The target is a bacterial 6,7-dimethyl-8-ribityllumazine synthase: MKEIKAVVTESNNTFPIALVVSTFNRSITNALKEGALSRLAELGFNANDITLVEVPGAVEIPFVVQLLAKKGLVHSIIALGAVIRGETSHYDYVCEQVSQGCQRVMLDFNIPVIFGVLTTEDEEQAWDRLGGKHGHKGRDMADCAVMMHSIQQQLR

The starting design is an 89-residue minibinder: MRKSAEESVREAYSELSEEERAEFFEAHERLRKARGDEERLRRRAELFRAGERLQERLEEVLGGGNSKELARAPRAIQSVFEEEDERRR

Computed backbone of the complex, before any changes:
Amino acid sequence: MKEIKAVVTESNNTFPIALVVSTFNRSITNALKEGALSRLAELGFNANDITLVEVPGAVEIPFVVQLLAKKGLVHSIIALGAVIRGETSHYDYVCEQVSQGCQRVMLDFNIPVIFGVLTTEDEEQAWDRLGGKHGHKGRDMADCAVMMHSIQQQLR
Amino acid sequence: MRKSAEESVREAYSELSEEERAEFFEAHERLRKARGDEERLRRRAELFRAGERLQERLEEVLGGGNSKELARAPRAIQSVFEEEDERRR
Repeated sequence: MKEIKAVVTESNNTFPIALVVSTFNRSITNALKEGALSRLAELGFNANDITLVEVPGAVEIPFVVQLLAKKGLVHSIIALGAVIRGETSHYDYVCEQVSQGCQRVMLDFNIPVIFGVLTTEDEEQAWDRLGGKHGHKGRDMADCAVMMHSIQQQLR
Repeated sequence: MRKSAEESVREAYSELSEEERAEFFEAHERLRKARGDEERLRRRAELFRAGERLQERLEEVLGGGNSKELARAPRAIQSVFEEEDERRR
């Protein structure tokens, strides 16, 4: 049995990476962004490894993710955003468009696209994913990006 | 309520130890003084970690109900920074 294990170490496993961050719900998306950046720094990434792109809303994320994937200058892309809605059907459409758009790019371009867009009923649920004993979504997405890069390198 | 929340956070902050109070402020000051992209990345990471520790402590002091929401709100963090800045004048 051959076992491929994702490797997450705090050094010598860095690569060019992009973060695409929506600014709608800015306090929440800033928390996502800062958690991801903090974890990447802990993992040994330098500022020159990181491309940061801000977009207006979550629906704009897949377009920019595709632009970055096409350029081929980054090995992974982390999508960060927040979609917070009541009971309206527009919430469901936005969430579906963003997730399916990012998935399409990942599969079409064979590049890890880490989906870190919070889709919650209210701000309290979003903040529950942003620190404390339940972990931090932004930090988790940075770990996921490194893990997927490691797996991809082992399968090439 | 927003006014009540800020006052509650400010009071909770005053109950922290001197080390706990200073850590967040000093991390913020180091970022403000940082030069270049690499140092700014390191200082942003330090500030983020200090902020997480501060939020955990504020949640413990506030206790109950909405403490998690209050301690993590951007205005609560602003209030804590302003309080520490006033203490240092």

The site is mostly helical. It takes in the target's helix running from R26 to E42, the adjoining stretch through I50, and a second segment from E124 to R139, and the binder faces it with helices 3 and 4. All structures and outcomes here are computational predictions, not measurements. Each variant is compared with the baseline, the best design up to that point.

## Variant 1: S79I

In what direction, if any, would S79I move binding to the target? Sharply downward, according to the prediction.

The binder's S79, on helix 4, has no lasting contact with the target. Yet with a bulkier, nonpolar isoleucine there, the binder can no longer be placed reliably. The contacts do not explain why, and S79 stays.

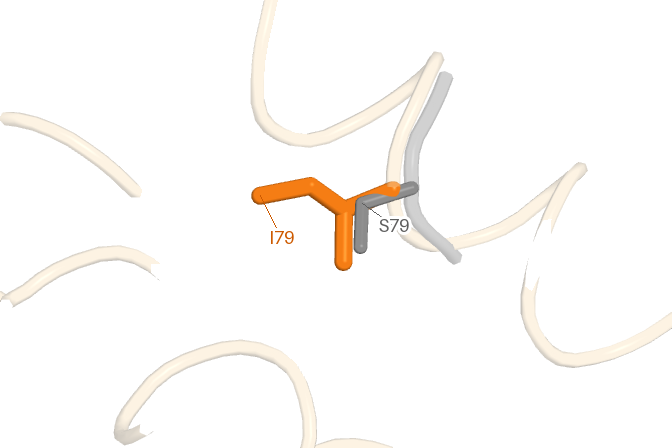
S79I is overlaid on the baseline pose, with the old side chain gray and the new one orange; target residues, blue in close-ups, are too distant to appear here. Dashes in these pictures mark polar contacts in a single prediction; the text goes by what most predictions agree on, which may be fewer bonds.

## Variant 2: R44D

What would you expect from R44D? Expect much weaker binding.

R44, on the binder's helix 3, forms a salt bridge with target E34 while lying near the positive K33. Aspartate might seem a good partner for that lysine, but no convincing complex emerges. It probably gives up the bridge and repels E34 as well. The baseline keeps R44.

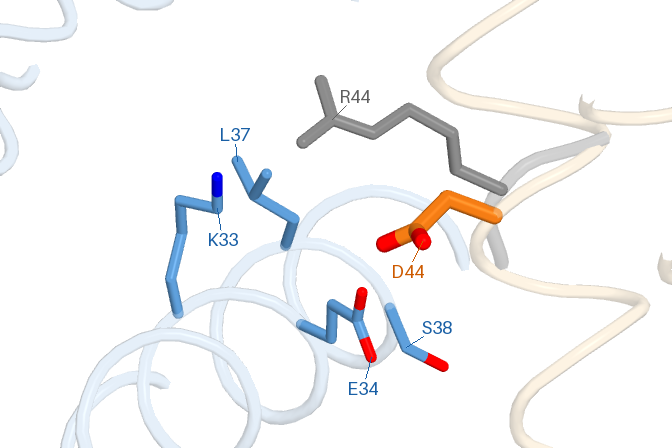
R44D is shown with target K33, E34, L37 and S38.

## Variant 3: F48K

Would F48K compromise the binder's hold on the target? Yes, the predicted hold is far weaker.

The binder's F48, on helix 3, rests against target E34, G35 and S38 and reaches H136 and R139, spanning both segments of the site. With lysine, the bound arrangement becomes uncertain. Glycine has no side chain, so G35 plausibly leaves a shallow hollow that a flat ring covers better than a flexible, charged chain. F48 is retained.

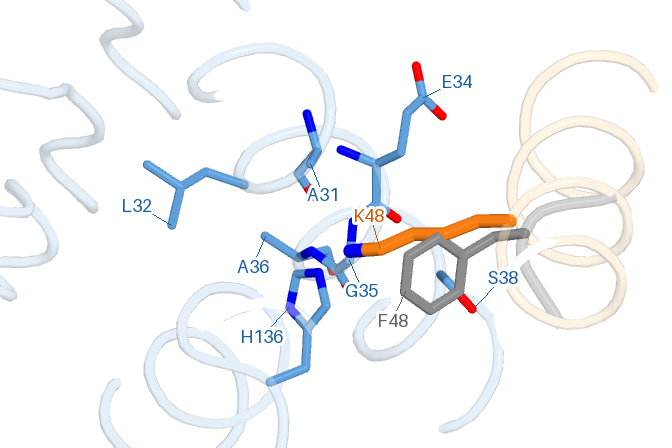
F48K is overlaid on the baseline pose near target residues including E34, G35, S38 and H136.

## Variant 4: R44L

Is R44L likely to be harmful to binding? Yes, it is predicted to be very harmful.

Leucine removes the binder's positive charge near target K33, but also the salt bridge to E34, and no dependable binding mode is found. Since neutral and negative replacements both fare badly, the bridge seems to matter more than the nearby repulsion. The baseline is unchanged.

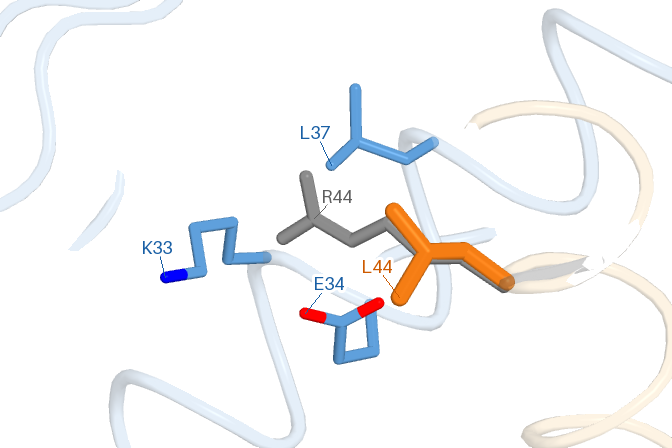
R44L is overlaid on the baseline pose beside target K33, E34 and L37.

## Variant 5: D85E

What's D85E likely to do to binding? Greatly diminish it, as modelled.

D85, late in the binder's helix 4, makes no consistent target contact. Glutamate keeps the charge and adds only a methylene group, yet the binder's placement becomes unreliable. Nothing in the contacts accounts for this, and D85 remains.

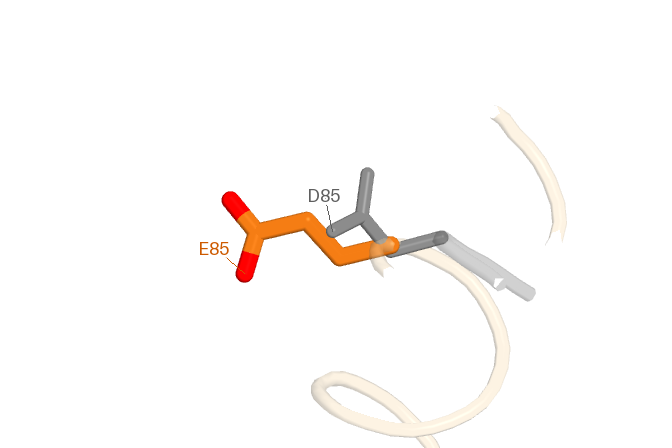
D85E is shown with no target residue near enough to draw.

## Variant 6: A45T

Which way, if any, would A45T move binding? The prediction moves steeply downward.

The methyl group of the binder's A45, on helix 3, sits against target S38. Threonine could in principle hydrogen-bond to serine, but the variant yields no trustworthy complex. Its branched side chain may crowd this close approach, and it is also less favorable in a helix. Alanine stays.

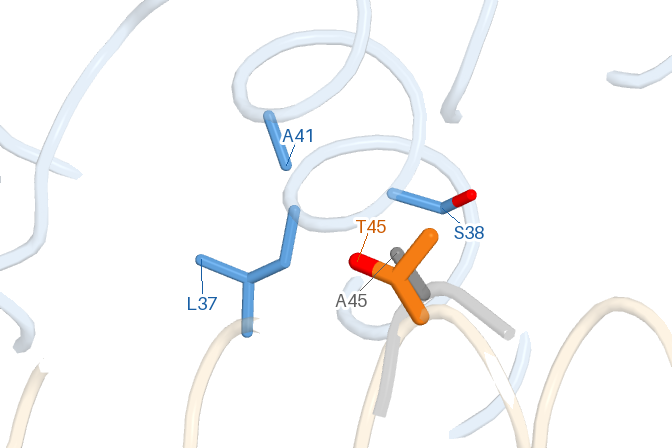
A45T is shown facing target L37, S38 and A41.

## Variant 7: L41F

What would you expect if L41F were applied to the binder? Expect stronger binding.

The binder's L41, on helix 3, nestles among target L37, A41, N46 and I50. Phenylalanine keeps these partners and adds A47, suggesting that it fills this largely nonpolar patch more fully. Elsewhere, binder R42 gains a hydrogen bond to the backbone of target F45, while binder E69 comes near the similarly charged target E123. L41F enters the baseline.

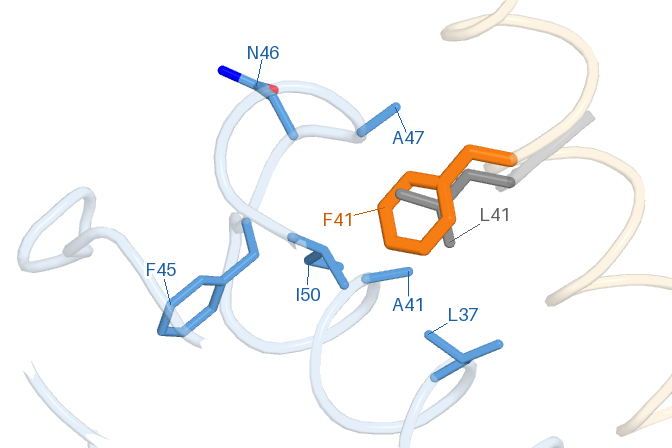
L41F is shown among target L37, A41, F45, N46, A47 and I50.

## Variant 8: F41E

Would F41E loosen the binder's hold? Yes, the computed loss is large.

Glutamate replaces the binder ring that lies against target L37, A41, N46, A47 and I50, and leaves no well-defined complex. Burying a carboxylate among mostly nonpolar groups is costly, which probably explains why both leucine and phenylalanine do better. F41 is kept.

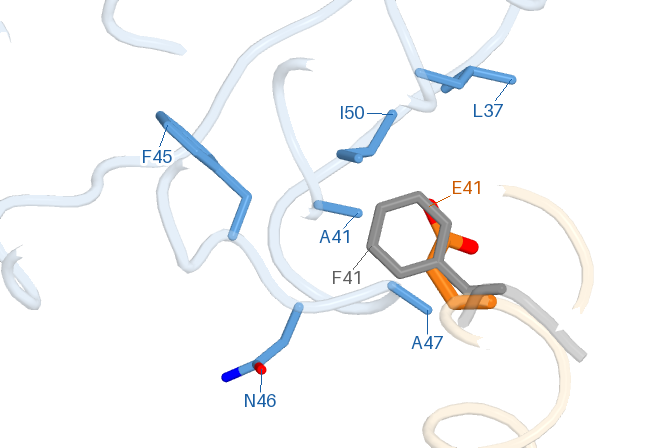
F41E is overlaid on the baseline pose with target L37, A41, F45, N46, A47 and I50.

## Variant 9: F48L

Is F48L likely to harm binding? Yes, severe harm is predicted.

In this baseline, binder F48 touches target E34, G35, S38 and H136. Leucine is also hydrophobic, but with it the binder finds no reliable position. Being nonpolar is apparently not enough here, and the ring's breadth or flatness may be needed. The substitution is dropped.

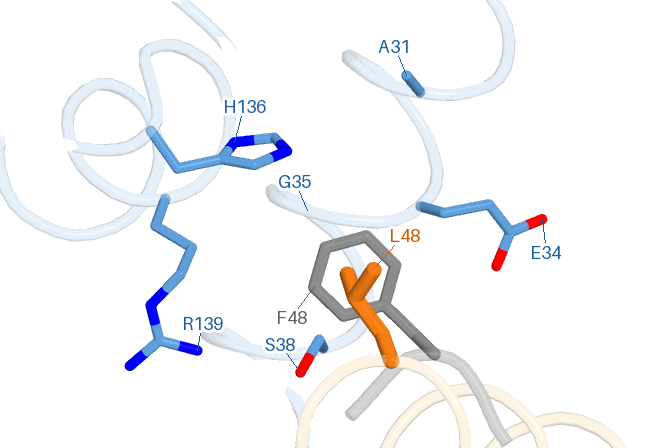
F48L is shown with target A31, E34, G35, S38, H136 and R139.

## Variant 10: F48V

What's F48V likely to do to binding? It is expected to diminish it greatly.

Valine gives no credible complex either. It is probably too short to stretch from target G35 and S38 across to H136 as the binder's phenylalanine does. Together, the lysine, leucine and valine results point to a large aromatic side chain at this position, and F48 stays.

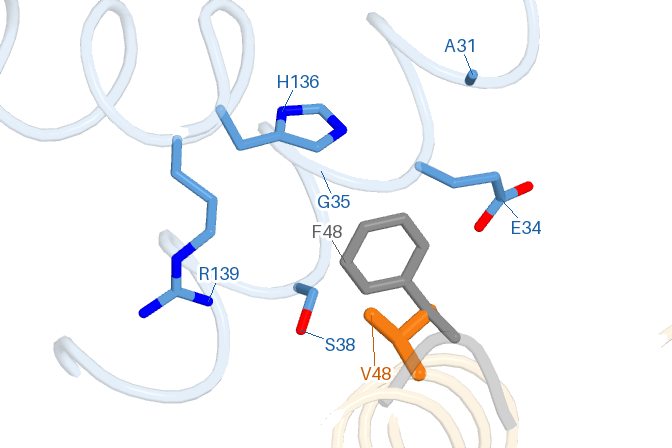
F48V is shown with target A31, E34, G35, S38, H136 and R139.

## Variant 11: A45L

In what direction, if any, would A45L move binding? Downward, in the prediction.

Leucine keeps alanine's contact with target S38 and adds target A41, but the binder shifts. Its F48 gains contact with target R139, while its E38 stops resting against target N46 and its R42 loses hydrogen bonds to the backbone of target A41 and F45. As with threonine, extra bulk seems to disturb a close fit. The baseline retains A45.

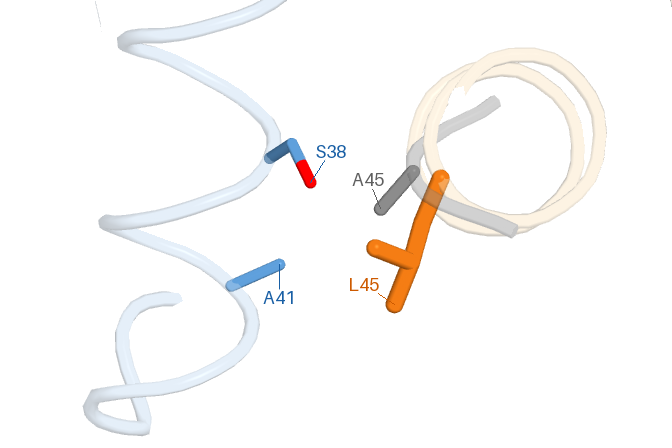
A45L is shown beside target S38 and A41.

## Variant 12: P74T

What would you expect from P74T? Expect much stronger binding.

P74, in the binder's helix 4, touches target S27. Threonine instead lies against target W127, and the binder settles differently. Binder F48 reaches target R139, binder E52 forms a salt bridge with that arginine, and binder E59 meets target G132.

The move separates binder E69 from the like charge of target E123, at the cost of binder K68's salt bridge to target D128 and binder R72's packing against W127. Proline distorts helices, so its removal may matter as much as threonine's own contact. P74T joins L41F in the baseline.

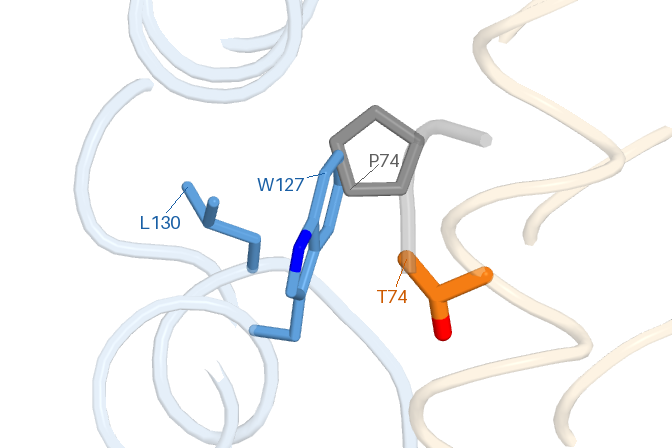
P74T is shown near target W127 and L130, with the earlier binder overlaid on the variant's pose.

## Variant 13: D85A

Would D85A compromise the binder's hold? Yes, the modelled hold weakens greatly.

Binder D85 now lies near target E34, so removing its negative charge might look helpful. Alanine, however, makes no lasting target contact, and the binder loses both E52's salt bridge to target R139 and S67's hydrogen bond to target E124. These residues are far from position 85, which suggests an indirect effect. D85 is kept.

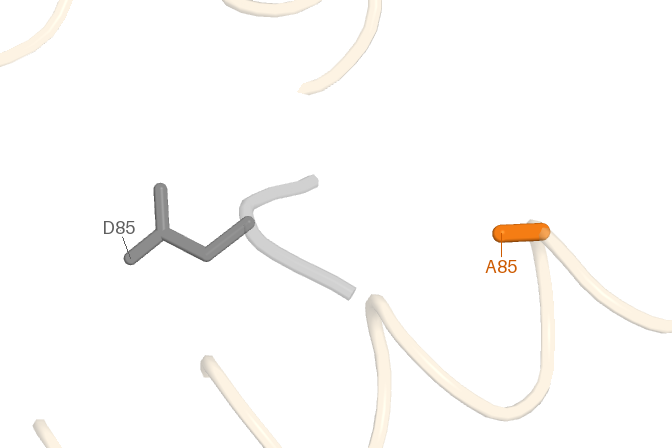
D85A is shown with the earlier binder overlaid on the variant's pose and no target residue close enough to draw.

## Variant 14: Q55N

Is Q55N likely to be harmful to binding? No, it is predicted to be roughly neutral.

Q55, on the binder's helix 3, only grazes target G132. Asparagine carries the same amide on a shorter chain and has no persistent contact, so there seems to be little to lose. Without a clear gain, the baseline keeps Q55.

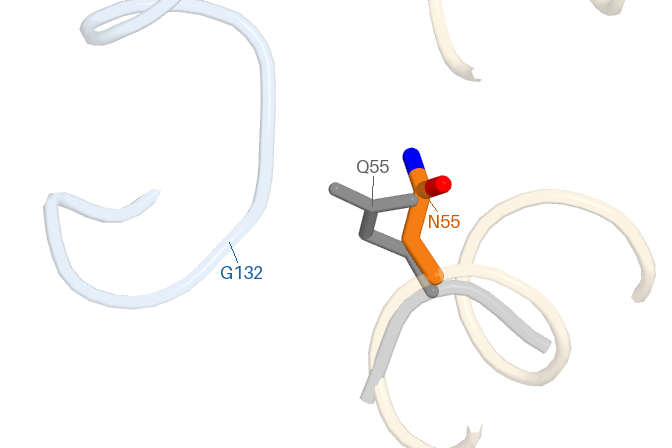
Q55N is shown near target G132.

## Variant 15: Q78Y

What's Q78Y likely to do to binding? Enhance it, according to the prediction.

Q78, on the binder's helix 4, touches target N30, A31 and W127. Tyrosine keeps A31 and W127, trades N30 for E34, and hydrogen-bonds to H136. A broad ring with a polar tip plausibly suits this mixed surface. Binder Q55 also gains a hydrogen bond to the backbone of target L130, although binder E52 loses its salt bridge to target R139. Q78Y is carried forward.

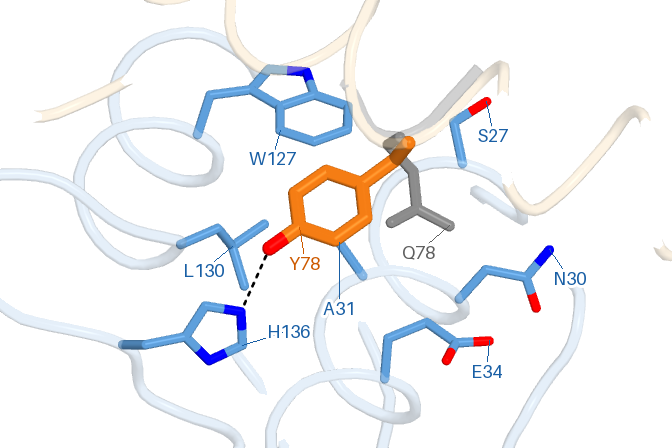
Q78Y is shown with target S27, N30, A31, E34, W127, L130 and H136.

## The resulting design

The best design overall is L41F + P74T + Q78Y. It is predicted to bind far better than the starting design, and its interface is modelled with confidence.

Its sequence is: MRKSAEESVREAYSELSEEERAEFFEAHERLRKARGDEERFRRRAELFRAGERLQERLEEVLGGGNSKELARATRAIYSVFEEEDERRR

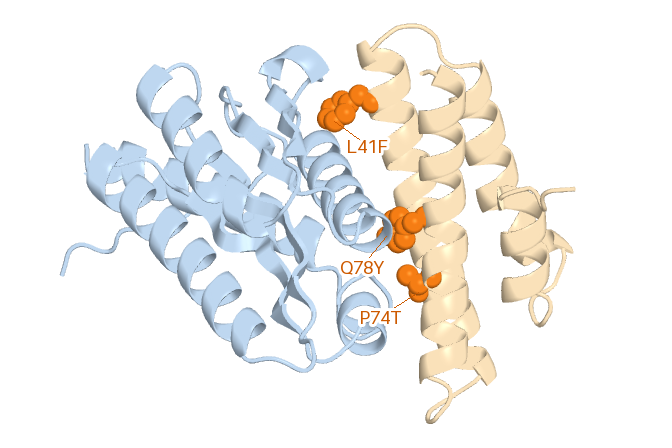
The whole complex shows the target in pale blue and the binder in pale orange, with the side chains of F41, T74 and Y78 as orange spheres.

## What this target wants from a binder

On the binder's helix 3, the predictions favor aromatic rings flanking a small residue. F41 fills the patch around target L37 and I50, F48 spans from target G35 to H136, and A45 fits closely against target S38. They also favor a positive R44 paired with target E34. Binder R42 adds hydrogen bonds and R49 a salt bridge to target E42, though neither position is varied.

On helix 4, they favor threonine over proline at 74 and tyrosine at 78, both against target W127, with the tyrosine also bonding to H136.

The predictions argue against a negative charge at binder position 41, losing the arginine at 44, added bulk at 45 and nonaromatic replacements at 48. They also favor keeping S79 and D85, where the substitutions tried are costly despite little direct contact with the target.